The target is a DUF4405 domain-containing protein from Methanospirillum, or possibly one domain of it. Its site is a largely helical, nonpolar surface with polar and charged residues toward the ends.

Target sequence: MNRREIHKQVAYPLMACTGIMFITGLGITEPGIITPLTFGLFDKFISFRIHTFLWGPFCILCIIHIWLTKTTHPKKQ

Starting design, a 74-residue minibinder: PPEIEEEQREATRISIIAFPELMSVLRKSVELADDDDADDDEVEELLRKFLALLKIFIATQPKLVEISIRKENQ

Here is the predicted structure of the unmutated complex.
């Protein structure tokens, strides 16, 4: 597996994780809007649980993404 | 209480502004990963922008949870 494939395999899950954290964050603060738009899936309780749970994977993916960006394009001396 | 509602609206507003930019930076990272001709300065600037937006996101998301807990306790 080359650097490009690993970079994409981290970036896409990171985008998904960020999006879900954003939506669940809004589900915590604006459940009157988010819960109906998600057909009842993201009520305030579920949004709170998912948002809190995703912090671990989010941090790990962020660290990996930063590392890959630095190692994929190291500055030449 | 009006103070809590204002604090929640502020955190929500910041999240709405930061999220599209963070997603754009991630999409650009994918594009540059596929581009053999990517300028090293462009990649470094993208990383700096990602870190800045990440700091904003990390600051606002726990705040949403904290404010929600405080409202529920009232």
């Amino acid at each position: 597996m080359n650097r490009r494939e690993i970079h994409k395999q981290v970036a896409y899950p990171l985008m998904a994780c960020t999006g879900i954290m954003f939506i669940t964050g809004l589900g915590i603060t604006e459940p009157g809007i988010i819960t109906p738009l998600t057909f009842g899936l993201f009520d305030k309780f579920i949004s709170f649980r998912i948002h809190t749970f995703l912090w671990g994977p989010f941090c790990i993916l962020c660290i990996i993404h930063i590392w890959l960006t630095k190692t994929t394009h190291p500055k030449k001396q | 209480p009006p103070e809590i509602e204002e604090e929640q609206r502020e955190a929500t507003r910041i999240s709405i502004i930061a999220f599209p930019e963070l997603m754009s930076v991630l999409r650009k990272s994918v594009e540059l990963a596929d581009d053999d001709d990517a300028d090293d300065d462009e990649v470094e600037e993208l990383l700096r922008k990602f870190l800045a937006l990440l700091k904003i996101f990390i600051a606002t998301q726990p705040k949403l949870v904290e404010i929600s807990i405080r409202k529920e306790n009232q």

All structures and binding changes here are computed rather than measured, so they may be mistaken. Mutations are always in the binder, and each mutant is built from and compared with the reference, the best design so far.

What does p.Val65Leu, in helix 2, do?

Result: Predicted binding is weaker. The longer leucine touches target Phe48 as valine does. Elsewhere, binder Leu64 loses target Gly25, while binder Ser29 gains a hydrogen bond to target His65. The extra bulk may disturb nearby packing.

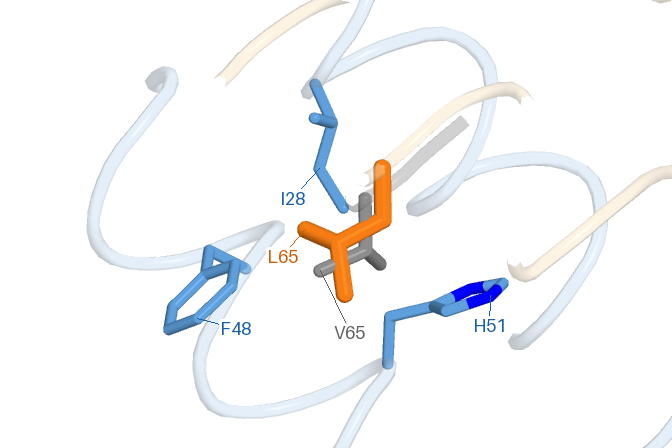
The p.Val65Leu site, with the old side chain gray, the new one orange, and target Ile28, Phe48 and His51 blue. Throughout, dashed lines are the polar contacts of just the one model drawn; the text follows the consensus of the predictions, so the two can differ.

How does p.Leu32Met + p.Val65Leu, which also alters helix 1, fare?

Result: Computed binding goes down. Either side chain at binder position 32 only grazes target His73. Binder Leu65 reaches target His51 as well as Phe48, and the Ser29 hydrogen bond appears again. These contacts do not explain the decline.

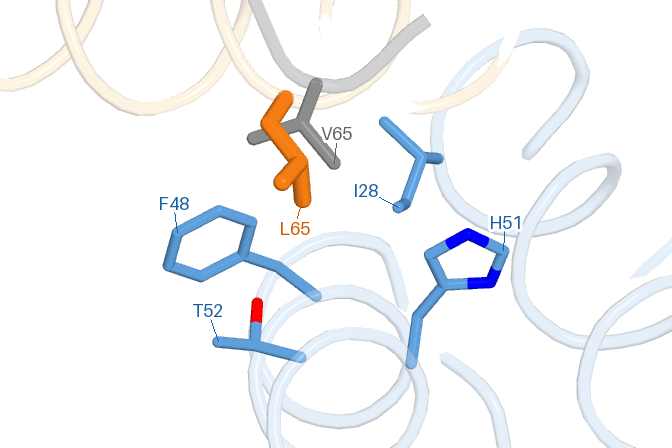
The p.Val65Leu mutation beside target Ile28, Phe48, His51 and Thr52.

What follows from p.Pro62Ile, within helix 2?

Result: Predicted affinity rises, and this mutant becomes the reference. Both residues rest against target Trp55. Binder Phe57 gains target Phe22, binder Asp40 gains target Lys75, and binder Gln8 hydrogen-bonds to the target Thr29 backbone, though binder Val65 loses target Phe48. Proline lacks the backbone NH a helix uses, so isoleucine may steady the helix while staying nonpolar.

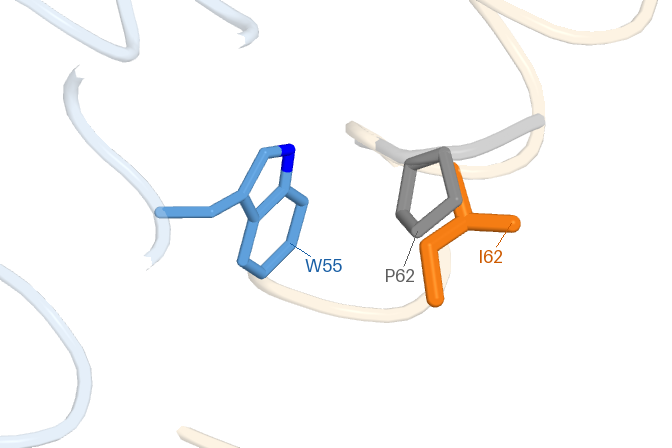
The p.Pro62Ile mutation beside target Trp55.

What happens when p.Glu44Asn removes a charge from helix 2?

Result: Predicted binding is about the same, and the reference stays. Glutamate touches target Lys75, whereas asparagine has no steady partner. Binder Asp40 also loses that lysine, and binder Asp41 loses its salt bridge to it, suggesting these charge pairings contribute little.

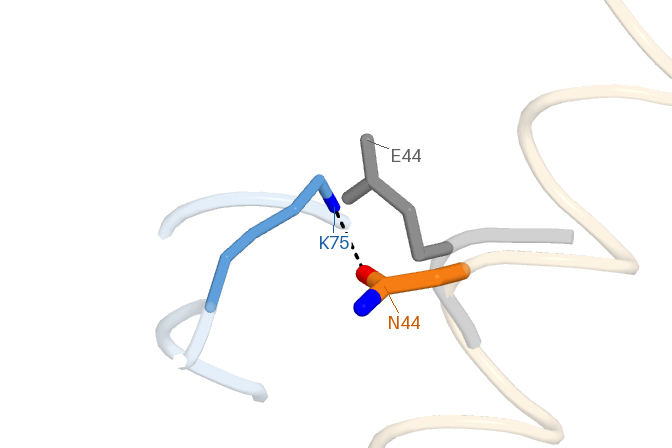
The p.Glu44Asn mutation near target Lys75.

What is the effect of p.Leu54Arg, midway along helix 2?

Result: This mutant is predicted to bind more weakly. Leucine lies against target Phe58 and Cys62; arginine keeps only Cys62, which binder Phe50 now also touches. A charged group probably suits this nonpolar patch poorly.

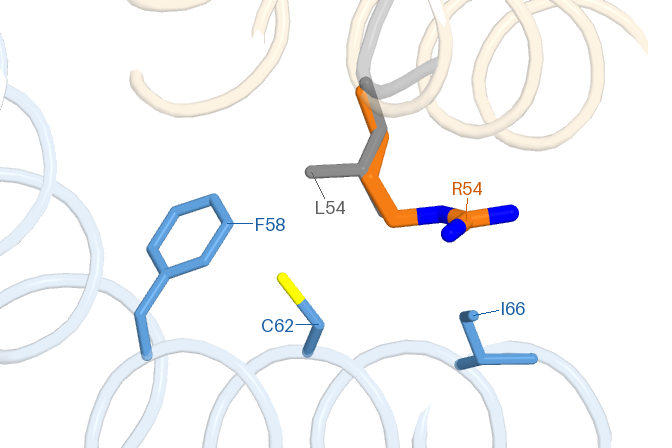
The p.Leu54Arg mutation with target Phe58, Cys62 and Ile66.

Does p.Asp40Asn, early in helix 2, alter binding?

Result: Computed binding hardly moves, so aspartate stays. Aspartate contacts target Lys75, while asparagine only skims the target's tail. The salt bridge from binder Asp41 to that lysine is lost, again at no evident cost.

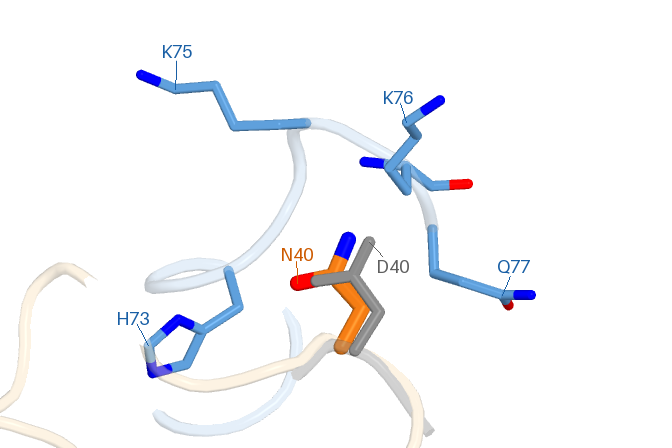
The p.Asp40Asn mutation with target His73, Lys75, Lys76 and Gln77.

What comes of p.Thr12Ile, in helix 1?

Result: Predicted binding is stronger, and the mutation is carried forward. Threonine scarcely reaches the target, whereas isoleucine settles against target Leu26 and Glu30. The larger nonpolar surface apparently outweighs the binder's losses: the Gln8 hydrogen bond, Ser15's contact with target Phe22, and Asp40's with target Lys75.

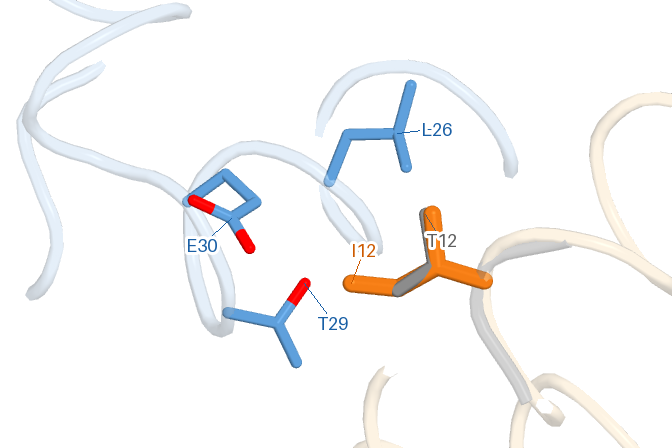
The p.Thr12Ile mutation with target Leu26, Thr29 and Glu30.

How does the design respond to p.Arg27Gln, in helix 1?

Result: Predicted affinity is essentially unchanged, and the reference stands. Arginine leans on target Met15, which the shorter glutamine only brushes, so this contact seems dispensable.

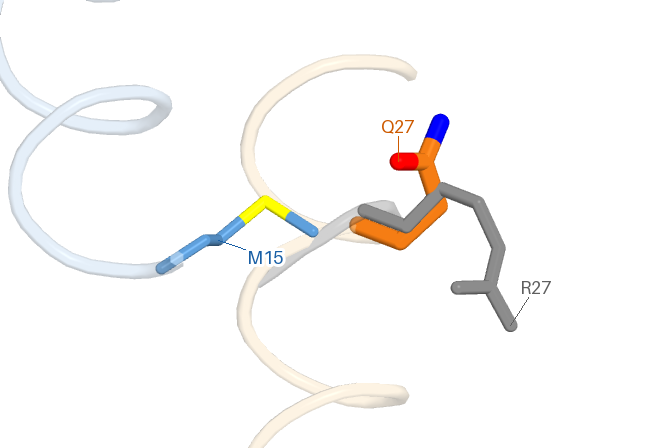
The p.Arg27Gln mutation near target Met15.

What does moving a side-chain branch with p.Leu64Ile do in helix 2?

Result: Predicted affinity falls. Isoleucine keeps target Gly25 and Thr29 and adds Ile28. Binder Ser15 regains target Phe22, and binder Gln61 hydrogen-bonds to target His51. These gains leave the outcome unexplained, though branching next to the backbone is generally less favorable in a helix.

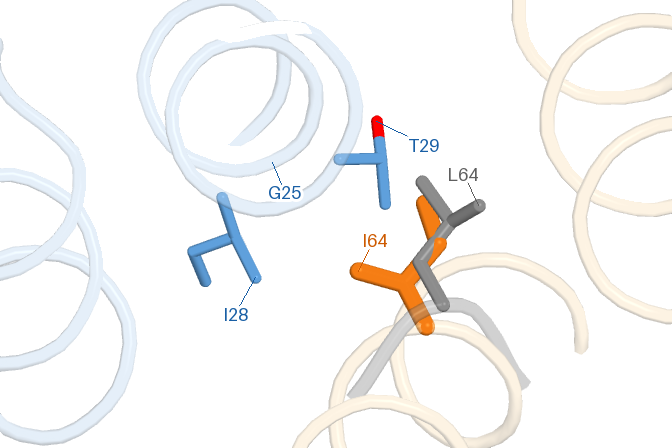
The p.Leu64Ile mutation with target Gly25, Ile28 and Thr29.

What happens with p.Gln8Tyr, early in helix 1?

Result: Computed binding goes down sharply. Tyrosine keeps glutamine's contact with target Thr29 and adds a hydrogen bond to its backbone, while binder Leu64 loses target Gly25. The rigid ring may fit poorly, but the contacts do not account for so large a drop.

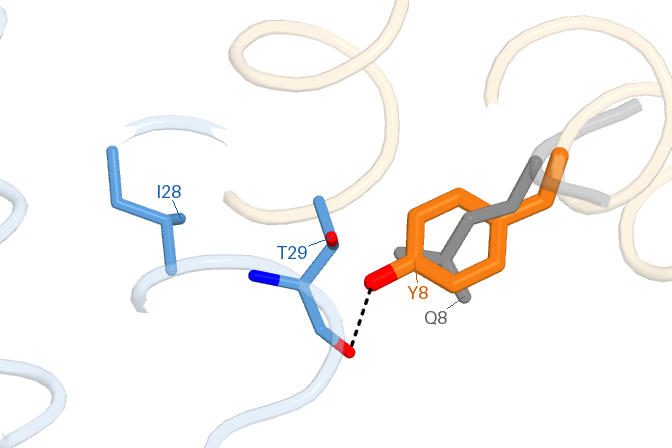
The p.Gln8Tyr mutation beside target Ile28 and Thr29.

Does p.Ile58Ala, a smaller side chain in helix 2, make a difference?

Result: Predicted binding stays level, and isoleucine is retained. Isoleucine touches target Trp55 and Phe58, and alanine keeps only Trp55. A hydrogen bond gained between binder Gln61 and target His51 may offset the loss.

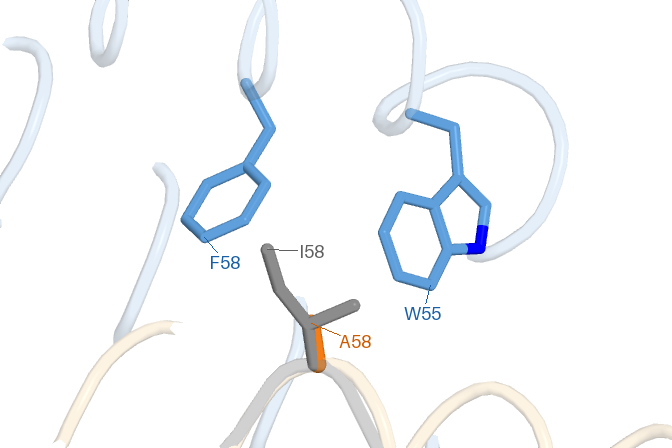
The p.Ile58Ala mutation with target Trp55 and Phe58.

How does p.Val65Asn, a polar substitution in helix 2, fare?

Result: The mutation is predicted to impair binding. Valine lightly brushes target Ile28, Phe48 and His51, and asparagine only Phe48. Binder Gln8 regains its hydrogen bond and binder Ser15 its contact with target Phe22. Since leucine also fares worse in the starting design, this position may prefer a side chain both compact and nonpolar.

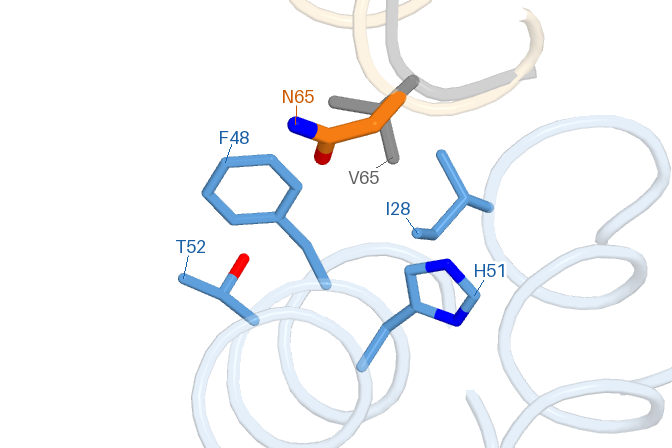
The p.Val65Asn mutation with target Ile28, Phe48, His51 and Thr52.

What if p.Met23Glu puts an acid in helix 1?

Result: Computed binding is much the same, so methionine stays. Glutamate keeps the contact with target Met15 but gives up target Thr18. Its nonpolar stem may partly stand in for methionine.

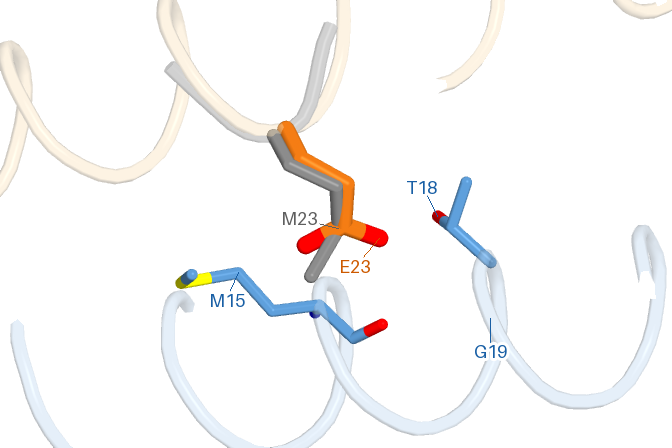
The p.Met23Glu mutation with target Met15, Thr18 and Gly19.

What does p.Ala33Val + p.Asp40Leu, on either side of the binder's loop, do?

Result: This mutant is predicted to bind more tightly and becomes the reference. Binder Val33 keeps target His7 and nestles against target Arg4, replacing alanine's backbone hydrogen bond to it. Binder Leu40 meets target Lys75, whereas the preceding reference's aspartate touches target His73. Nonpolar contact with the long stems of these basic residues may help, but neither mutation can be credited alone.

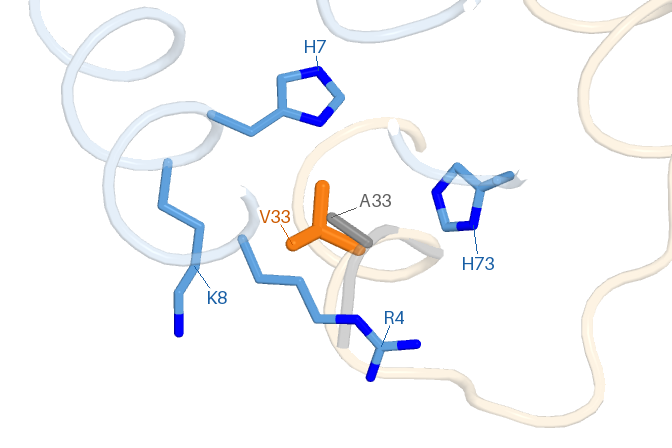
The p.Ala33Val mutation with target Arg4, His7, Lys8 and His73.

What is the effect of p.Leu54Ser, in helix 2?

Result: Predicted binding weakens. The small, polar serine loses target Phe58 and Cys62, although binder Phe50 picks up the latter. Together with the arginine mutant, this suggests the patch needs a sizable nonpolar partner.

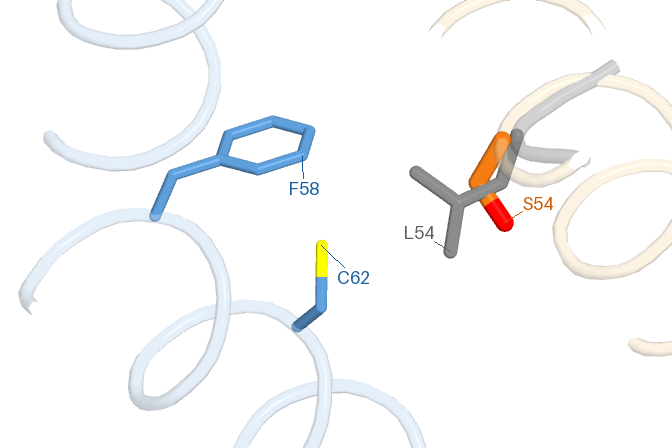
The p.Leu54Ser mutation with target Phe58 and Cys62.

What happens when p.Gln8Lys adds a positive charge to helix 1?

Result: Predicted affinity holds steady, and glutamine stays. Lysine still touches target Thr29, adding a hydrogen bond to its backbone and a salt bridge to target Glu30. Binder Ser15 regains target Phe22. The new polar bonds may merely repay the cost of displacing water.

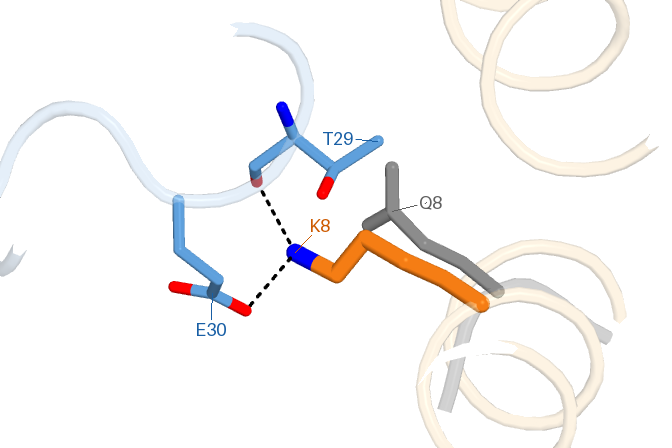
The p.Gln8Lys mutation with target Thr29 and Glu30.

The best design overall is p.Thr12Ile + p.Ala33Val + p.Asp40Leu + p.Pro62Ile. Its predicted binding is far stronger than that of the starting design, and its interface is modelled with confidence.

Final sequence: PPEIEEEQREAIRISIIAFPELMSVLRKSVELVDDDDADLDEVEELLRKFLALLKIFIATQIKLVEISIRKENQ

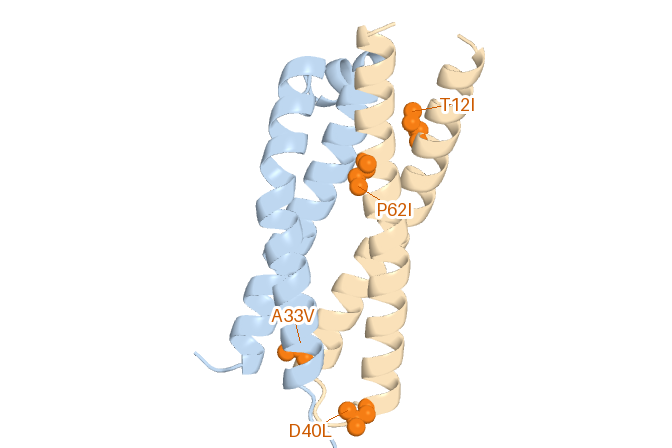
The whole final complex, with the target pale blue, the binder pale orange, and side chains that differ from the start as orange spheres.

For this target, the predictions favor two helices presenting a long nonpolar face. Binder Ile16, Phe19, Leu22, Leu26, Leu47, Phe50, Leu51 and Phe57 cover the surface around target Leu14, Thr18, Phe22 and Ile66, though no mutant tests them. The mutants support isoleucine at binder position 12 against target Leu26, leucine at 54 against target Phe58 and Cys62, and isoleucine rather than proline at 62 beside target Trp55. Binder Val33 and Leu40 are favored as a pair, and Leu64 and Val65 over the replacements tried.

The predictions argue against arginine or serine at binder position 54, tyrosine at 8, isoleucine at 64, and leucine or asparagine at 65. They tolerate the substitutions tried at 23, 27, 44 and 58. Gaining or losing salt bridges to target Glu30 or Lys75 changes little, so they favor well-fitted nonpolar side chains over extra charge pairing at the edges.